The target is the cellobiose-specific IIA component of a PTS system from Entomoplasmatales.

Target sequence: MNEKIINVSMELIATAGTAKSMALSAITIAQKKNKKKALEMLSEAKLELNKVHNIHGDLIAQEAGGEKLDISLLFVHSQDHLTSAIIIIDLAEHLINLYTN

Starting nanobody, numbered sequentially along the chain: QVQLQESGGGLVQPGGSLRLSCAASGFLIKAYNMGWFRQAPGKEREFVAASRGGDGKTNYADSVKGRFTISTDNAKNTVYLQMNSLNSGDTAVYYCAAQQPYRFSVYVPSEYQYWGQGTQVTVSS

Computed backbone of the complex, before any changes:
Amino acid sequence: MNEKIINVSMELIATAGTAKSMALSAITIAQKKNKKKALEMLSEAKLELNKVHNIHGDLIAQEAGGEKLDISLLFVHSQDHLTSAIIIIDLAEHLINLYTN
Amino acid sequence: QVQLQESGGGLVQPGGSLRLSCAASGFLIKAYNMGWFRQAPGKEREFVAASRGGDGKTNYADSVKGRFTISTDNAKNTVYLQMNSLNSGDTAVYYCAAQQPYRFSVYVPSEYQYWGQGTQVTVSS
């Protein structure tokens, strides 16, 4: 497993974890009826997660250009964290609106 | 409730200008990719313009480039489409749409989660 894939995987896991934590905090803020602060926190979570968006584009371009990618269990695991963060962010937006209705 | 509400459509003469507005509620537009699409009778919904969340990068369909400008006002949570030099080919219902910033394409309607009801733009002499 090359150093680039390890570094990308660790960055994905850390960034997804931060985004999940911020989304969960936004739900808690909404429970305290502060809709503005909850939506701001959720927006920060989305932008945090968007930092890794270009990493996927770079990897796709390399594979399309014929370069073999060294896919590992660590990289696959990082995708699980990314997917879970997306799901939590999507649900958190609905929960914020529900709690501050 | 998540809601997008377009306004500003109407009848305009060829060469004229219109400014469309789209007010968003239930989410902050600064963290979404915001797009404008249009649909003429009997045609498929087509991409017009988009403004990406975060960096504000814009994309335009070739048919409107140089004539239309997308912009945002985060304080009002509103996205705009300034349409100049209008011609008969611009006649359509215009839709505002929103997608999460981590989606793959701003050009594809199925990638957008939220849609407004649309506002009619008619270019006629």
């Amino acid at each position: 497993m090359n150093e680039k894939i390890i570094n990308v995987s660790m960055e994905l896991i850390a960034t997804a974890g931060t985004a999940k934590s911020m989304a969960l905090s936004a739900i808690t803020i909404a429970q305290k009826k502060n809709k503005k602060k909850a939506l701001e926190m959720l927006s920060e979570a989305k932008l945090e997660l968007n930092k890794v968006h270009n990493i996927h584009g770079d990897l796709i371009a390399q594979e399309a250009g014929g370069e073999k990618l060294d896919i590992s269990l660590l990289f696959v695991h990082s995708q699980d964290h990314l997917t879970s963060a997306i799901i939590i962010i999507d649900l958190a937006e609905h929960l914020i609106n529900l709690y501050t209705n | 409730q998540v809601q997008l509400q377009e306004s500003g459509g109407g009848l305009v003469q060829p060469g004229g200008s219109l400014r469309l507005s789209c007010a968003a509620s239930g989410f902050l537009i600064k963290a979404y990719n915001m797009g404008w699409f249009r649909q003429a009778p009997g045609k498929e919904r087509e991409f017009v313009a988009a403004s990406r969340g975060g960096d504000g990068k814009t994309n335009y369909a070739d048919s409107v480039k140089g004539r239309f400008t997308i912009s945002t006002d985060n304080a009002k949570n509103t996205v705009y489409l300034q349409m100049n030099s209008l011609n008969s080919g611009d006649t359509a219902v215009y839709y505002c749409a929103a997608q999460q910033p981590y989606r793959f394409s701003v050009y594809v309607p199925s990638e957008y989660q939220y849609w407004g009801q649309g506002t009619q733009v008619t270019v006629s002499s």

Every structure and binding effect described here is a computational prediction, not a measurement.

## Variant 1: Phe104Arg

Relative to the starting nanobody, Phe104Arg in CDR3 strengthened the predicted interaction and gave the new incumbent. The phenylalanine had only grazed target His53, and the arginine only grazed target Ile60. Elsewhere, binder Ala31 settled against target Leu47, while binder Tyr32 stopped packing on target Lys46. These contacts did not clearly explain the gain.

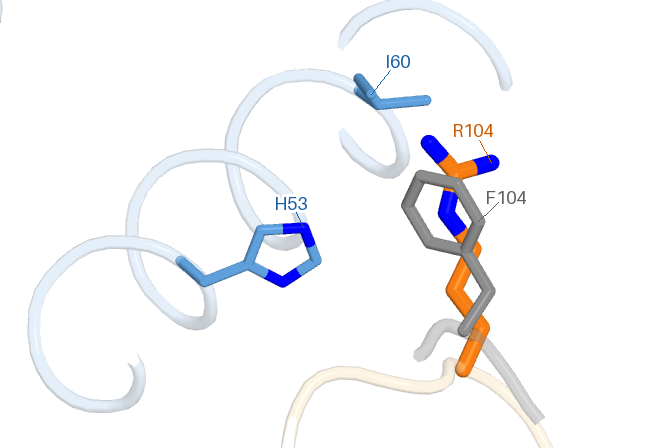
Phe104Arg near target His53 and Ile60, with the old side chain in gray, the new one in orange and target residues in blue. Each close-up shows one of several predicted models, with close polar atoms joined by dashes; the text counts only contacts that most of the models share.

## Variant 2: Pro101Val

The modelled affinity of the CDR3 variant Pro101Val was higher than the incumbent's, so the mutation was kept. Proline had rested on target Lys46, whereas valine reached both Lys46 and Asn50. Binder Tyr102 also came to lie against Lys46, although Ala31 lost target Leu47. The branched side chain, or a backbone freed from the proline ring, probably fitted the target helix better.

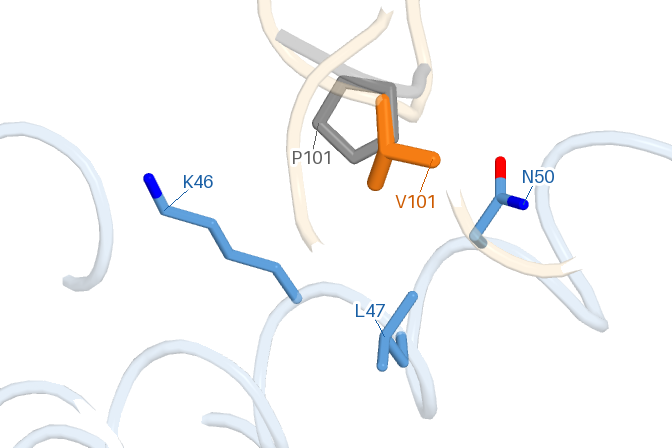
Pro101Val beside target Lys46, Leu47 and Asn50.

## Variant 3: Phe27His, Tyr102Thr and Tyr114Met

Phe27His in CDR1, with Tyr102Thr and Tyr114Met in CDR3, produced far looser predicted binding than the incumbent. No reliable placement of the nanobody emerged. Phe27 and Tyr114 had been peripheral, but Tyr102 had packed against target Lys46, His53 and Ile86, hydrogen-bonding to Asp90 and, through its backbone, to His53. That made Tyr102Thr the natural suspect, though it was not tested alone.

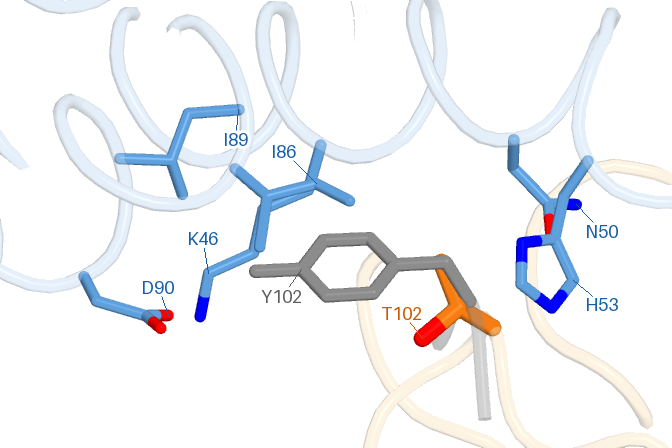
Tyr102Thr with target Lys46, Asn50, His53, Ile86, Ile89 and Asp90.

## Variant 4: Tyr102Ile

Against the incumbent, Tyr102Ile weakened the computed interaction. Isoleucine kept the backbone bond to target His53 and packed on Leu49 and His53, but gave up Lys46, Ile86 and Asp90. Binder Gln100 also lost its hydrogen bond to target Lys46, and binder Tyr32 its packing on target Glu93. Hydrophobicity without the ring's reach was apparently insufficient.

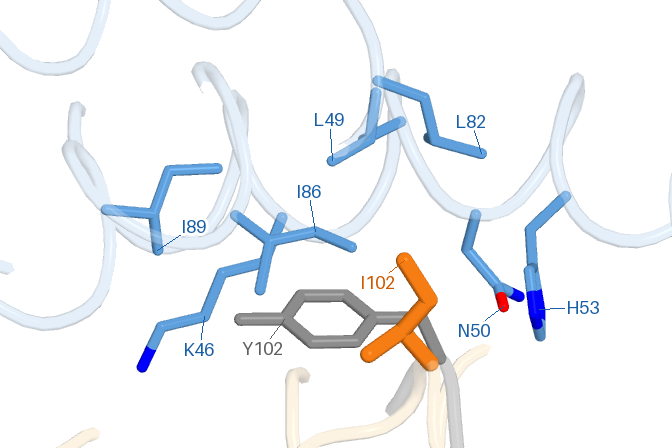
Tyr102Ile among target Lys46, Leu49, Asn50, His53, Leu82, Ile86 and Ile89.

## Variant 5: Tyr102Met

The expected affinity of Tyr102Met was lower than the incumbent's. Methionine lay against target Lys46 and Leu49 and preserved the backbone bond to His53, yet missed Ile86 and Asp90. Binder Gln100 and Tyr32 suffered the same losses as with isoleucine, although Tyr32 regained packing on target Lys46. A flexible chain seemed a poor substitute for a broad, rigid ring.

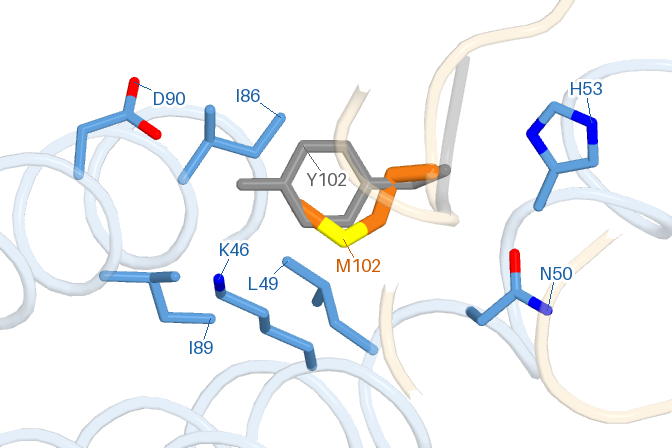
Tyr102Met among target Lys46, Leu49, Asn50, His53, Ile86, Ile89 and Asp90.

## Variant 6: Tyr102His

Tyr102His gave looser modelled binding than the incumbent. Histidine merely brushed target Asn50 and His53, retaining none of the tyrosine's firm contacts, and binder Tyr32 no longer packed on target Glu93. This ring was presumably too small and polar for the partly hydrophobic site.

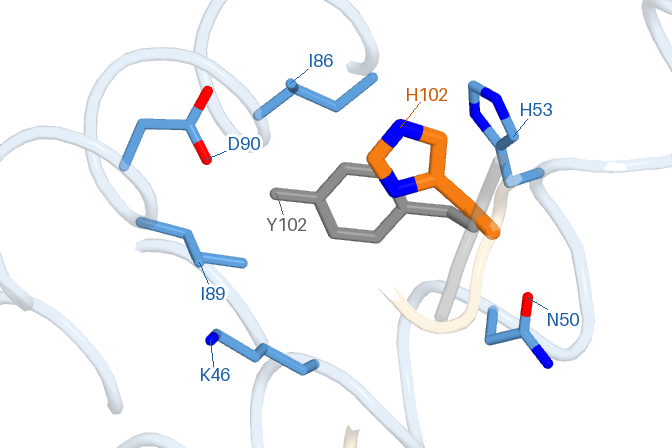
Tyr102His with target Lys46, Asn50, His53, Ile86, Ile89 and Asp90.

## Variant 7: Gly53Pro, Gln100Glu and Arg104Phe

Gly53Pro in CDR2, with Gln100Glu and Arg104Phe in CDR3, made the predicted interaction much weaker than the incumbent's. Gln100 had hydrogen-bonded to target Lys46 and Asp90; glutamate only packed on Lys46 and brought a like charge close to Asp90. Binder position 53 made no stable contact before or after, and Phe104 lost the arginine's light touch on target Gly57 and Ile60. Repulsion and the reversal of an earlier gain could both have contributed, but the mutations could not be separated.

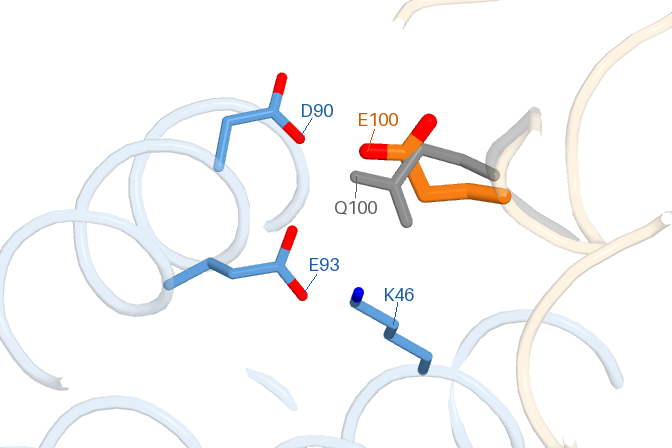
Gln100Glu near target Lys46, Asp90 and Glu93.

## Variant 8: Ala31Thr, Val101Leu and Arg104Met

With Ala31Thr in CDR1 and Val101Leu and Arg104Met in CDR3, computed affinity fell far below the incumbent's. The complex had no dependable geometry. Ala31 had sat against target Ser43 and Lys46, and Val101 against Lys46 and Asn50, so enlarging both may have crowded the helix. The simultaneous loss of the arginine left the cause open.

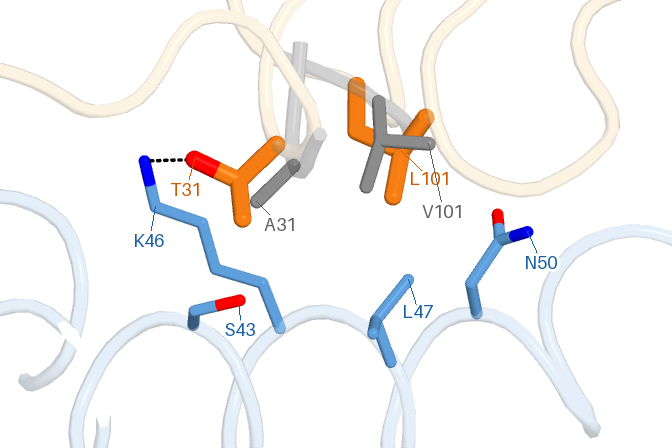
Val101Leu and Ala31Thr beside target Ser43, Lys46, Leu47 and Asn50.

## Variant 9: Tyr102Ser

Tyr102Ser produced much looser predicted binding than the incumbent. Serine held only target His53, by packing and the backbone bond, leaving Lys46, Ile86 and Asp90 behind. Binder Gln100 and Tyr32 again lost their respective bond to target Lys46 and packing on Glu93. A hydroxyl on so short a side chain apparently could not replace the missing bulk.

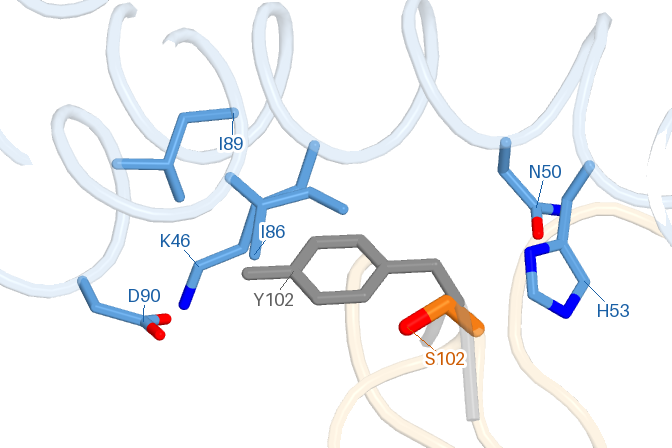
Tyr102Ser with target Lys46, Asn50, His53, Ile86, Ile89 and Asp90.

## Variant 10: Lys30Asn

Lys30Asn in CDR1 left the modelled interaction about as strong as the incumbent's and was not adopted. Lysine's salt bridge to target Glu40 and packing on Ser43 gave way to a hydrogen bond with Ser43, while binder Ala31 recovered target Leu47. Either the new contacts compensated or the salt bridge had contributed little.

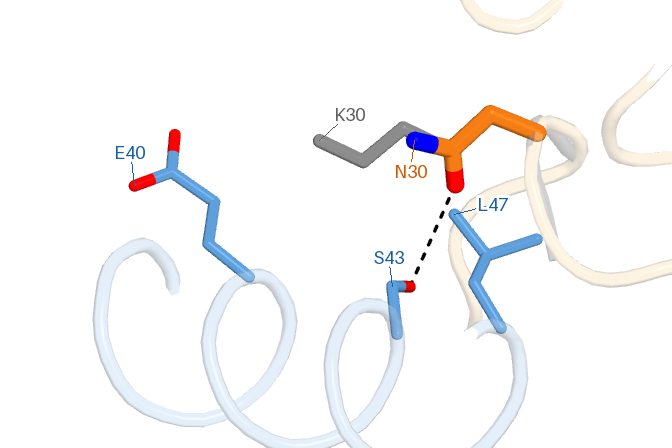
Lys30Asn near target Glu40, Ser43 and Leu47.

## Variant 11: Tyr32Trp

The predicted affinity of Tyr32Trp, in CDR1, exceeded the incumbent's, and it was carried forward. Tryptophan kept the hydrogen bond and packing with target Glu93 but dropped the bond to Lys46. Binder Ala31 now bonded to target Lys46 through its backbone and packed on Leu47, while binder Tyr102 slipped off Lys46. The larger ring may have helped by reseating the loop.

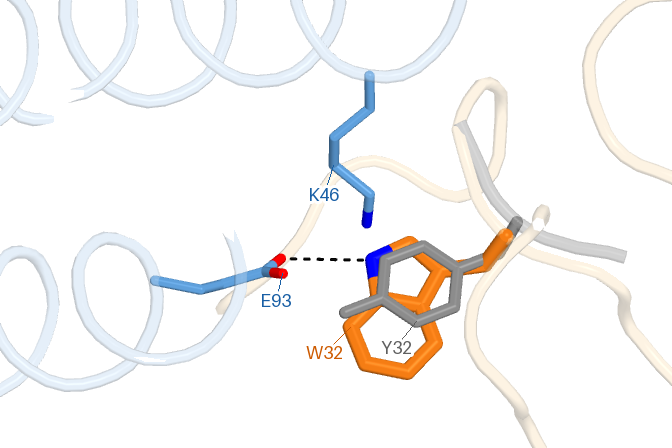
Tyr32Trp beside target Lys46 and Glu93.

## Variant 12: Gln100Trp

Gln100Trp gave far looser computed binding than the incumbent. The nanobody could no longer be positioned with confidence. Glutamine had by then been hydrogen-bonding to target Lys46, Asp90 and Glu93, and a bulky indole probably could neither fit among these charged groups nor satisfy them.

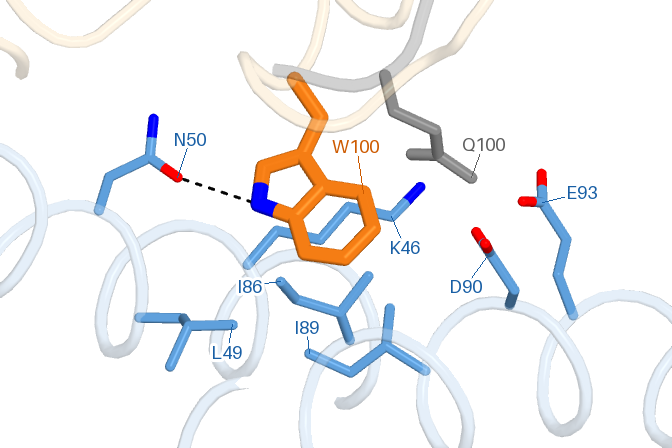
Gln100Trp with target Lys46, Leu49, Asn50, Ile86, Ile89, Asp90 and Glu93.

## Variant 13: Gly53Pro

On its own, Gly53Pro weakened the predicted interaction relative to the incumbent. Proline packed against target Leu47, which glycine had only skimmed, but binder Gln100 lost its hydrogen bond to target Glu93. Stiffening CDR2 may have cost more than the added packing returned.

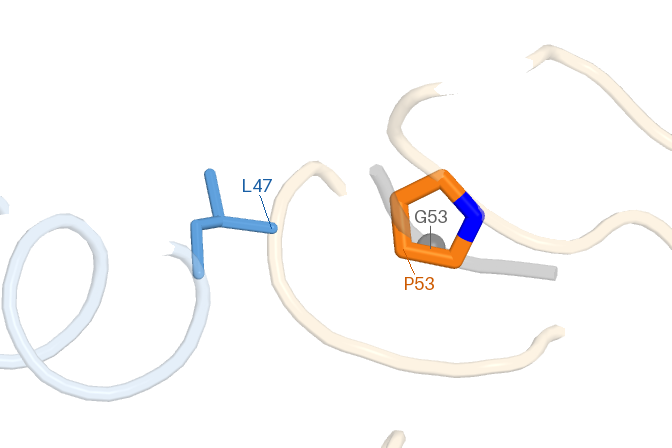
Gly53Pro next to target Leu47.

## Variant 14: Gln113Ala

The expected affinity of Gln113Ala, in CDR3, roughly matched the incumbent's, and glutamine was retained. It had scarcely reached target His94, and alanine made no lasting contact, consistent with a position at the margin of the interface.

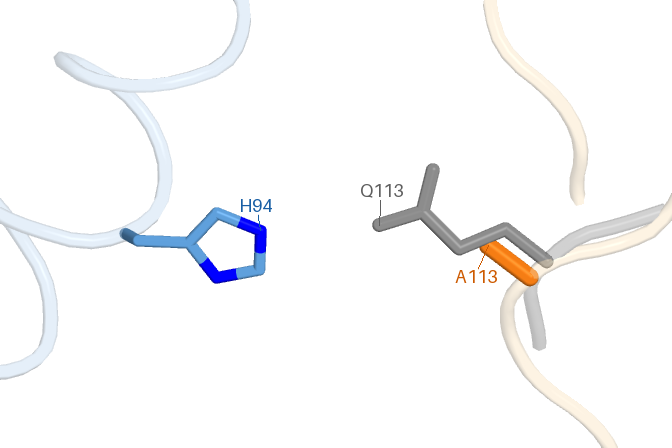
Gln113Ala near target His94.

## Variant 15: Gln100Asp, Val108Pro and Tyr114Lys

Gln100Asp, Val108Pro and Tyr114Lys, all in CDR3, produced tighter modelled binding than the incumbent and were kept together. Asp100 exchanged the glutamine's hydrogen bonds for a salt bridge with target Lys46, despite lying near target Asp90. Lys114 formed a salt bridge with target Glu93, where tyrosine had only brushed His94. Position 108 made no steady contact in either form.

Binder Trp32 let go of target Glu93 and Ala31 lost its backbone bond to target Lys46, while binder Lys30 gained packing on target Ser43. Charge pairing plausibly outweighed the losses, but no single mutation could be credited. Unlike the earlier glutamate, the shorter aspartate did pair with Lys46, though in a different background.

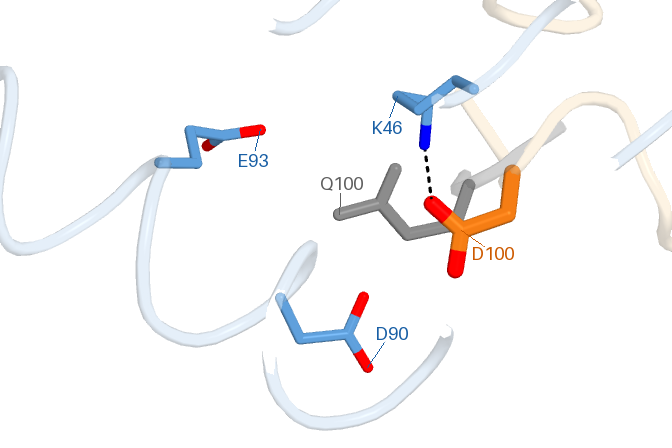
Gln100Asp near target Lys46, Asp90 and Glu93.

## Variant 16: Tyr102Trp

Relative to the incumbent, Tyr102Trp strengthened the predicted interaction and was adopted. Tyrosine had been packing on target Leu49, His53 and Ile86; tryptophan kept these and extended to Lys46 and Ile89. It made no hydrogen bond to Asp90. Together with the smaller replacements, this suggested that broad aromatic packing mattered most here.

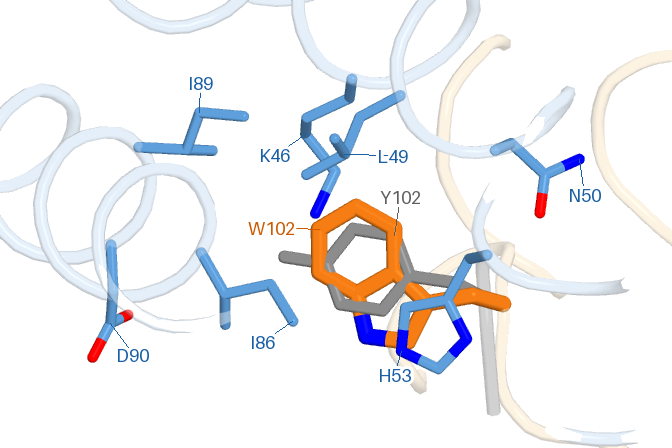
Tyr102Trp among target Lys46, Leu49, Asn50, His53, Ile86, Ile89 and Asp90.

## What the predictions favor

The best design carried Tyr32Trp, Gln100Asp, Pro101Val, Tyr102Trp, Phe104Arg, Val108Pro and Tyr114Lys. Its interface was confidently modelled, and its predicted binding was far stronger than the starting nanobody's.

Final sequence: QVQLQESGGGLVQPGGSLRLSCAASGFLIKAWNMGWFRQAPGKEREFVAASRGGDGKTNYADSVKGRFTISTDNAKNTVYLQMNSLNSGDTAVYYCAAQDVWRRSVYPPSEYQKWGQGTQVTVSS

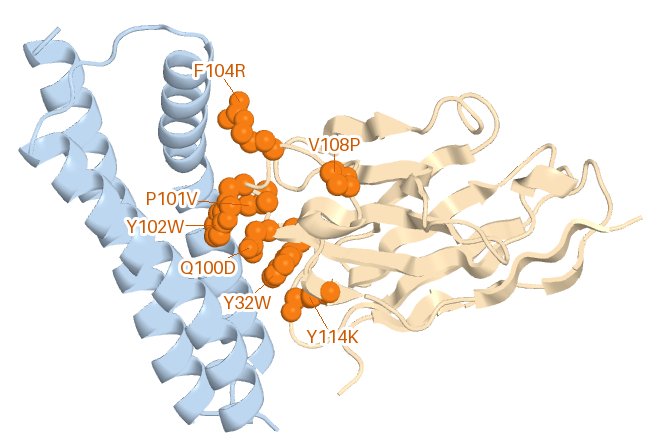
The final complex, with the target in pale blue, the binder in pale orange and side chains that differ from the start as orange spheres.

Above all, the predictions favored a large aromatic at binder position 102, spanning target Lys46, Leu49, His53, Ile86 and Ile89. Around it they favored valine at 101 against target Asn50, and complementary charges: binder Asp100 with target Lys46, Lys114 with target Glu93, and Arg104, which finally paired with target Asp58. The individual worth of those salt bridges was not established.

In CDR1, the favored arrangement had Trp32 on target Lys46, the small Ala31 against target Ser43, Lys46 and Leu47, Leu28 on target Leu39, Glu40 and Ser43, and the Gly26 backbone bonded to target Asn97. Position 30 accepted lysine or asparagine, and position 113 mattered little.

The predictions argued against smaller side chains at binder position 102, tryptophan at 100 and proline at 53. Glutamate at 100 and larger residues at 31 and 101 deserved caution, though they fared poorly only in combination with other mutations.